Biochemist: The target is a phage tail protein from Gilliamella, possibly just one domain of it. Its sequence: MNQTYYTVLTQKGVALLDNAISLGIPLKITQMAVGDGNGNITKPDATQTKLVNEVRRAAIDTLFVDNENPCQIIAEQVIPETDGGWFIHEIGLFDDENNLIAVGNYPATYKPNCLEDSSRTQVIRM

The starting nanobody, numbered sequentially along the chain: QVQLVESGGGLVQTGDSLRLSCAASGRTRSILSMGWFRQAPGKERELVAAISLFLGSTYYADFAKGRFTISRDNAKNMLYLRMSSLKPEDTAVYYCAASIYIGVLLPEEDYNYWGQGTQVTVSS

Structure prediction before any mutation:
Amino acid sequence: MNQTYYTVLTQKGVALLDNAISLGIPLKITQMAVGDGNGNITKPDATQTKLVNEVRRAAIDTLFVDNENPCQIIAEQVIPETDGGWFIHEIGLFDDENNLIAVGNYPATYKPNCLEDSSRTQVIRM
Amino acid sequence: QVQLVESGGGLVQTGDSLRLSCAASGRTRSILSMGWFRQAPGKERELVAAISLFLGSTYYADFAKGRFTISRDNAKNMLYLRMSSLKPEDTAVYYCAASIYIGVLLPEEDYNYWGQGTQVTVSS
Repeated sequence: MNQTYYTVLTQKGVALLDNAISLGIPLKITQMAVGDGNGNITKPDATQTKLVNEVRRAAIDTLFVDNENPCQIIAEQVIPETDGGWFIHEIGLFDDENNLIAVGNYPATYKPNCLEDSSRTQVIRM
Repeated sequence: QVQLVESGGGLVQTGDSLRLSCAASGRTRSILSMGWFRQAPGKERELVAAISLFLGSTYYADFAKGRFTISRDNAKNMLYLRMSSLKPEDTAVYYCAASIYIGVLLPEEDYNYWGQGTQVTVSS
């Protein structure tokens, strides 16, 4: 089966971004969450306000503008080897008021924890 | 952390032009907005111009419109303020500032990093 992986801005995310770049209040994107999709491939949708099944949320480690394409923002989070035991199917970006700004699906990727045979640190980019 | 260092200030005459530069170093990837502020003697610090690094939106204070231009060199991590048609009332210390938040009208407290400032003096 062929599957397409993509990221969308939510309706709320578009509104907050438009406001911030149009002399409105700033948008503070501060958190990234991962979800396991309840074991299924997810279809990111602009009307979402949450992930299908969030399993971890933490501060974004790095958020930056792509120098080659300044219309794109790249978000990274390091998931330490002590945190895991689930498949990653979905990723979400949240602001400081817990609004879902962007949501993406992700190729099913198992993140082990340090109590399993194959622990590793995982870097997530979207 | 991010360090900001301004340069290009000095003494000029009314009607002259001047370009201020701001070199950013350290963990500069996290910067999403930058701006220039100024503070004249006995006055509060005020926003001169700002730029969002996302999509390149800009803002200029009313006194700066048509005379000042903010720009950024992403490859060199440099922010510039080109000031033309300078007036004595433009005399101030000019500060470079950077924010990890998206926006062009950020309140002063949302700027996370500040330079030490560079003096601009415009004589009549």

Where does it sit?

Structural biologist: On a largely hydrophobic site formed by a helix and loop around target residues 17 to 29, and strands and a loop around 63 to 76. All structures and binding effects here are computed rather than measured.

Biochemist: In the binder's CDR3, I102 packs against target L17 and L27 and shares a backbone hydrogen bond with L27. Is I102L worth it?

Structural biologist: Probably not; predicted binding falls sharply, and no reliable pose emerges. Leucine is equally hydrophobic, so the position may need a side chain branched next to the backbone.

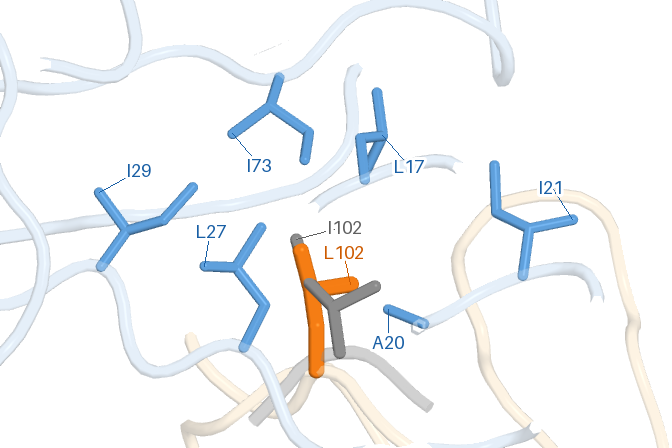
Binder edit I102L near target L17 and L27, with the old side chain gray, the new one orange and target residues blue. Each close-up shows one of several predicted models, with close polar atoms joined by dashes; the discussion ignores those that don't recur across predictions.

Biochemist: Binder F54, in CDR2, rests on target L17, C71 and I73, while G103 grazes target A20. What would you expect from F54Y with G103M?

Structural biologist: Probably much weaker binding, with no dependable placement. Methionine may not fit where glycine did, but this variant cannot separate the edits.

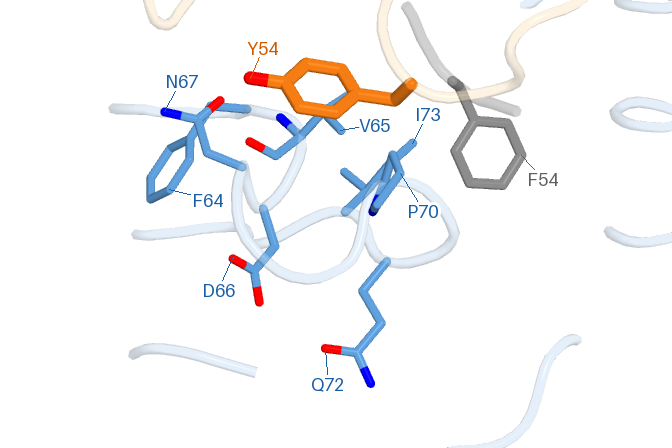
F54Y, overlaid on the earlier pose, near target V65, P70 and I73.

Biochemist: Binder L55 touches target C71. Is L55R harmful or helpful?

Structural biologist: Helpful, by prediction, so it enters the baseline. Arginine keeps C71 and adds packing on target I21, a salt bridge to D18 and a backbone hydrogen bond with P70. A long chain with a charged tip seems to suit this partly polar spot.

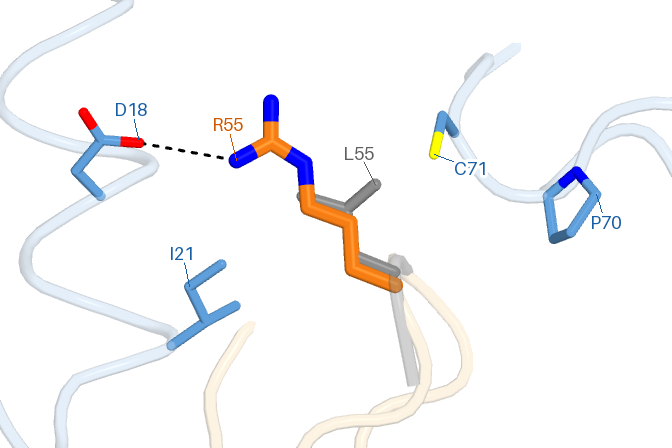
L55R with target D18, I21, P70 and C71.

Biochemist: In CDR1, binder S30 brushes target L63, and L32 lies against target L63 and F64. Are S30G and L32K worth making together?

Structural biologist: Probably not; a large loss is predicted, and the pose becomes uncertain. Lysine may put charge on a greasy patch, or glycine may loosen the loop.

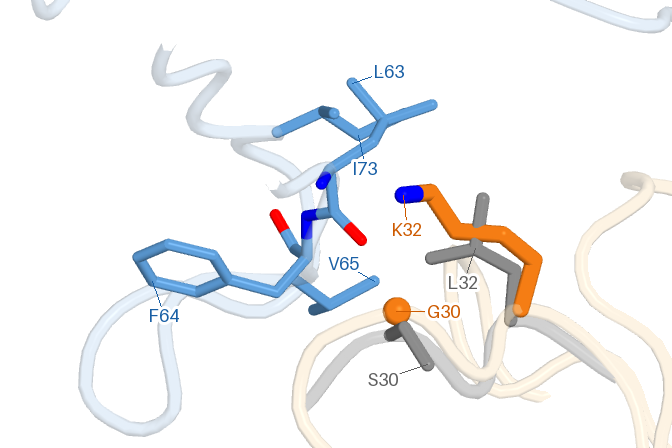
L32K and S30G, overlaid on the earlier pose, near target L63 and F64.

Biochemist: Binder L105 packs against target L23. What should L105H do to binding?

Structural biologist: Probably weaken it. Histidine touches target G24 instead, while binder I102 gains target I29 and V104 gains target I21. Those additions apparently don't repay the lost leucine contact.

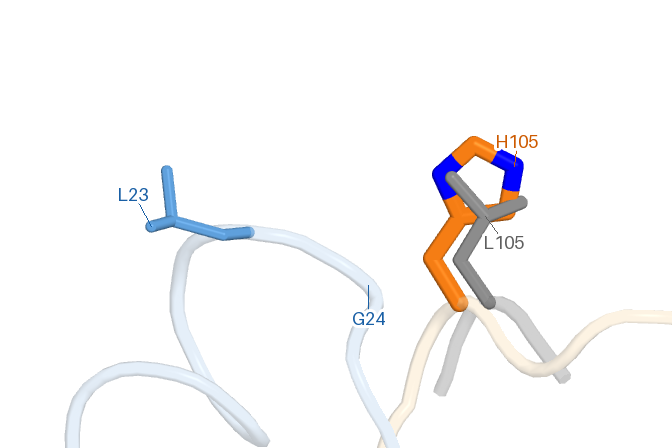
L105H with target L23 and G24.

Biochemist: Binder Y101 leans on target K28. Does Y101E hurt or help?

Structural biologist: It is predicted to hurt badly, leaving no trustworthy pose. Glutamate could in principle pair with lysine, but the ring's broad packing surface probably matters more.

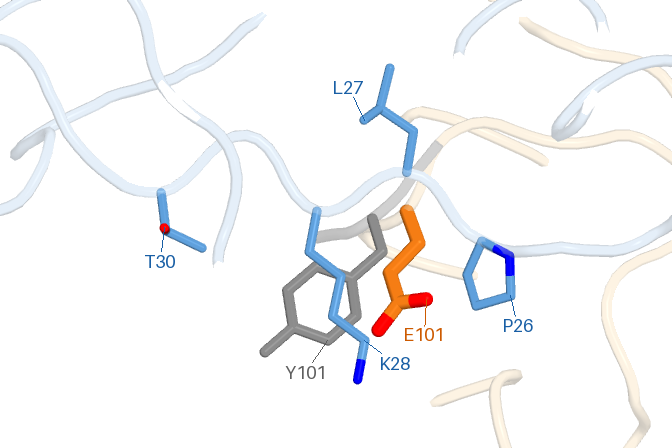
Y101E near target P26, L27 and K28.

Biochemist: Back to binder G103, barely in reach of target A20. Is G103F worthwhile?

Structural biologist: Probably not; predicted binding drops steeply, without a convincing pose. As the methionine variant also suggests, there may be no room here, or the loop may need glycine's flexibility.

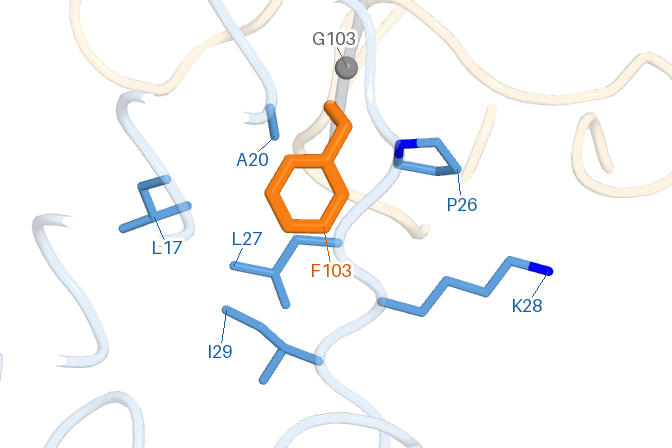
G103F near target L17, A20 and L27.

Biochemist: Binder R29 now packs on target F64 and forms a salt bridge with E76. Binder I102 contacts target L17, L27 and I73. What do you expect of R29D plus I102Q?

Structural biologist: Probably far weaker binding, with no settled pose. Aspartate could repel target E76, and glutamine brings an amide among hydrophobic residues. Either could be responsible.

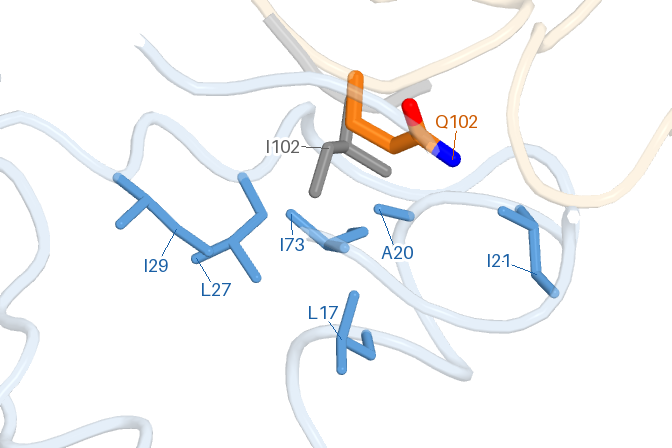
I102Q, overlaid on the earlier pose, near target L17, L27 and I73.

Biochemist: Binder I102 has those same contacts, and L106 sits on target P26. Is I102V with L106R harmful or helpful?

Structural biologist: Helpful in the prediction, and both join the baseline. Valine keeps the backbone bond to target L27 but loses packing, and R106 lies on target G24. Binder V104 gains target I21, L105 moves from target L23 to P26, and D110 trades its salt bridge with target K28 for P26. The loop seems to reseat, though neither edit can be credited alone. Valine notably shares isoleucine's branching.

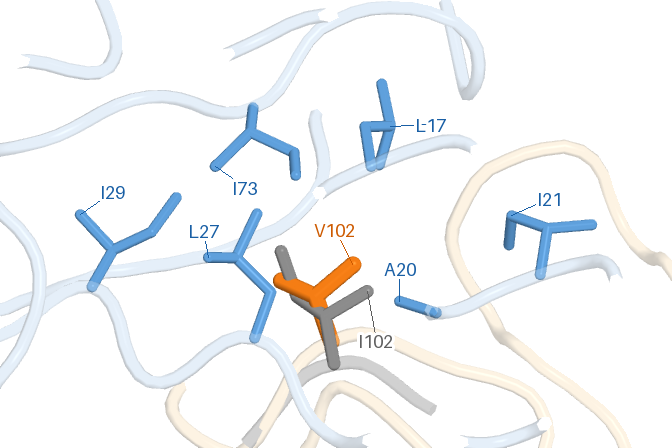
I102V near target L17, L27 and I73.

Biochemist: Binder P107 makes no lasting target contact. Is P107K worth it?

Structural biologist: Probably, yes. A gain is predicted, and it carries forward. Lysine makes no lasting contact either, but neighboring R106 gains a hydrogen bond to the target S22 backbone and packing on L23. Removing proline may free the loop to position that arginine.

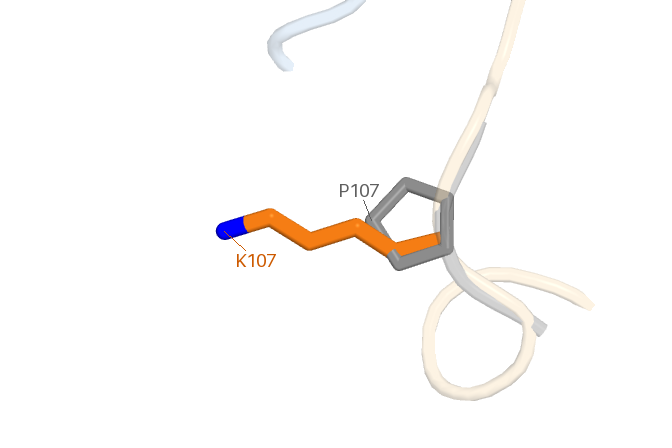
P107K, with no target residue close enough to draw.

Biochemist: Binder S52, in CDR2, just skims target I21. What would S52R do?

Structural biologist: Probably weaken binding greatly. Arginine packs on I21 and binder R106 bonds to that residue's backbone, but binder F54 loses target L17. The added bulk may displace a more valuable contact.

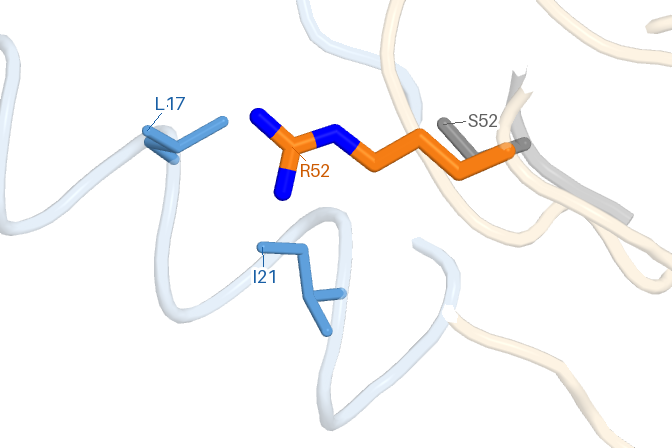
S52R with target L17 and I21.

Biochemist: Binder D110 rests against target P26. Is D110N harmful or helpful?

Structural biologist: Neither; it is predicted to be roughly neutral, and the baseline stands. Asparagine keeps that contact, so the negative charge appears dispensable.

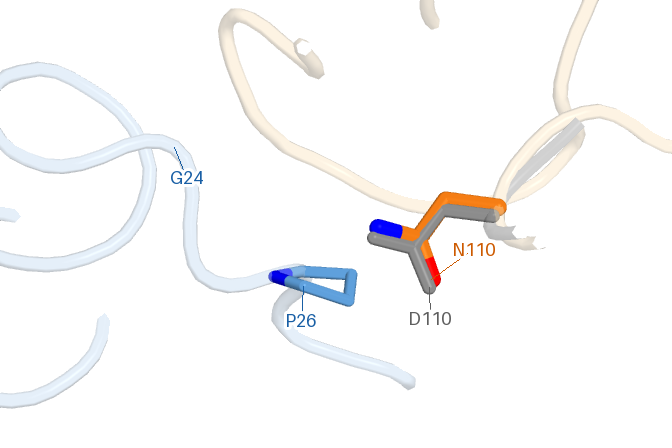
D110N near target G24 and P26.

Biochemist: Binder V104 packs on target I21 and shares a backbone hydrogen bond with A20, while L105 covers target P26. Are V104P and L105Y worth trying?

Structural biologist: Probably not; binding is predicted to fall a long way, with no credible pose. Proline has no backbone NH to donate and tyrosine may crowd the loop, but their effects are inseparable here.

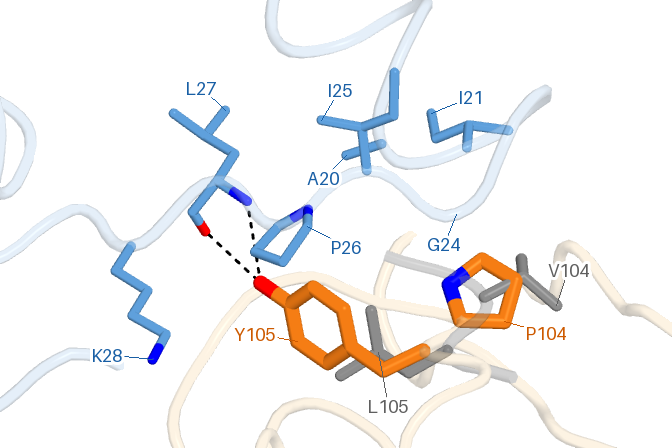
V104P and L105Y near target A20, I21 and P26.

Biochemist: Binder D110 again, on target P26. What do you expect from D110K?

Structural biologist: Probably weaker binding. Lysine still touches P26, and binder F54 gains target Q72 while S57 and R106 gain target I21. These contacts don't explain the loss; positive charge near target K28 might.

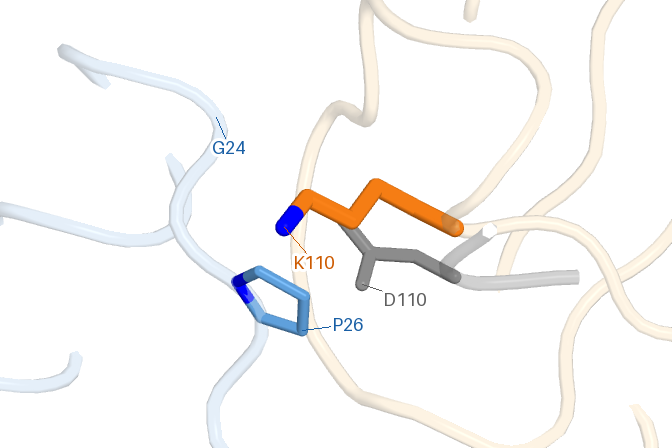
D110K near target G24 and P26.

Biochemist: Binder R106 bonds to the target S22 backbone and lies along L23 and G24. Does R106G hurt or help?

Structural biologist: It hurts greatly, by prediction. Glycine holds no steady contact, binder V104 loses target A20 and I21, and L105 slips from target P26 to G24. Arginine appears to anchor this whole stretch.

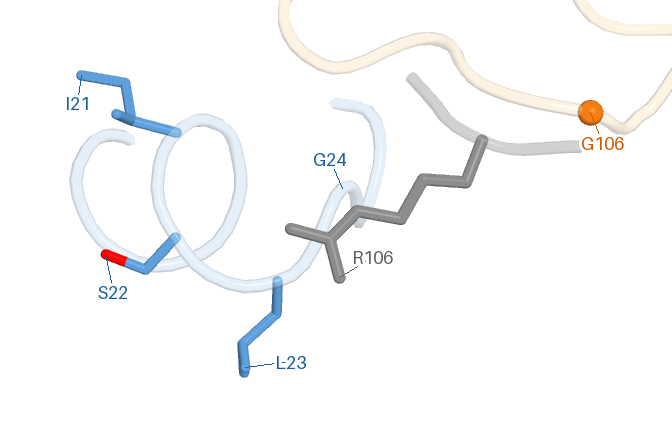
R106G near target S22, L23 and G24.

Biochemist: Binder R55 at this point packs on target C71 and keeps its backbone bond with P70. Is R55K worth it?

Structural biologist: Not for binding; no change is expected, so arginine stays. Lysine preserves both contacts, suggesting either long, basic side chain will serve.

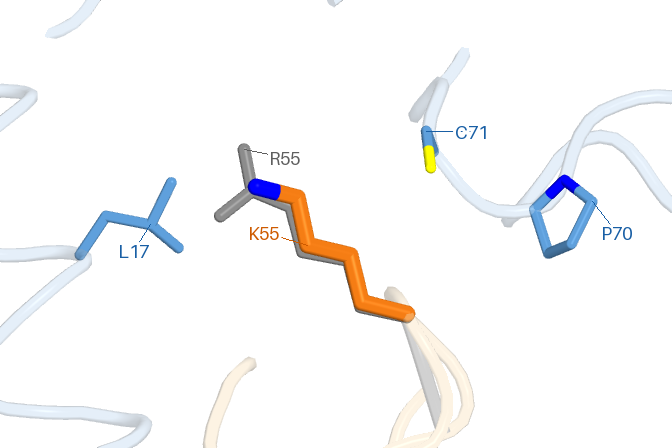
R55K near target P70 and C71.

Biochemist: Binder F54 sits on target L17, C71 and I73. What would F54Y do by itself?

Structural biologist: Probably strengthen binding, and it joins the baseline. Tyrosine keeps the same partners, so its contacts don't explain the gain. Binder R29 is no longer close to the like-charged target R125, but that also happens with the neutral R55K. The result points to G103M as the likelier problem in the earlier pair, although the baseline has since changed.

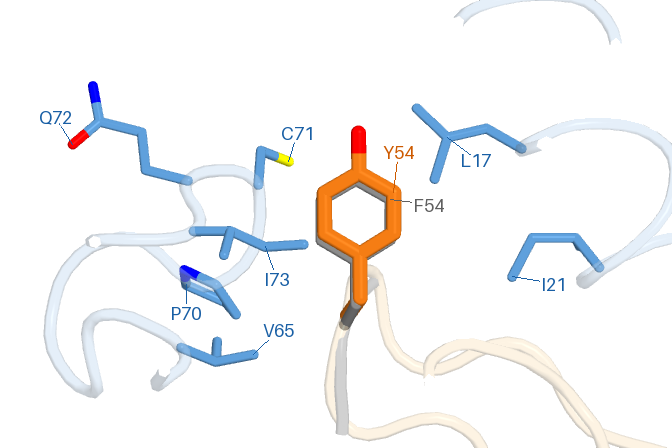
F54Y with target L17, C71 and I73.

Biochemist: Which design is best overall?

Structural biologist: The one carrying F54Y, L55R, I102V, L106R and P107K. It is predicted to bind far better than the start, with a confidently modelled interface. Its sequence: QVQLVESGGGLVQTGDSLRLSCAASGRTRSILSMGWFRQAPGKERELVAAISLYRGSTYYADFAKGRFTISRDNAKNMLYLRMSSLKPEDTAVYYCAASIYVGVLRKEEDYNYWGQGTQVTVSS

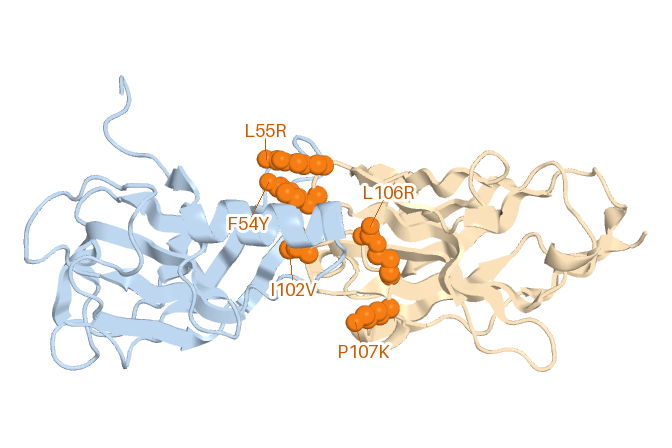
The final complex, with the target pale blue, the binder pale orange and the side chains that differ from the start as orange spheres.

Biochemist: What does this target want from a binder?

Structural biologist: The predictions favor a closely fitted CDR3 that hydrogen bonds to the target backbone at A20, S22 and L27. On the binder, that means an aromatic at 101, valine or isoleucine at 102, glycine at 103, valine and leucine at 104 and 105, and arginine at 106, helped by lysine in place of proline at 107.

In CDR2 they favor tyrosine at 54, over target L17, C71 and I73, and arginine or lysine at 55. CDR1's R29 and L32 cover target F64 and L63, though both are changed only in paired edits.

They argue against bulk at binder positions 52 and 103, leucine at 102, glutamate at 101, histidine at 105, glycine at 106 and lysine at 110. Preserving the loop's fit appears to matter more than adding contacts.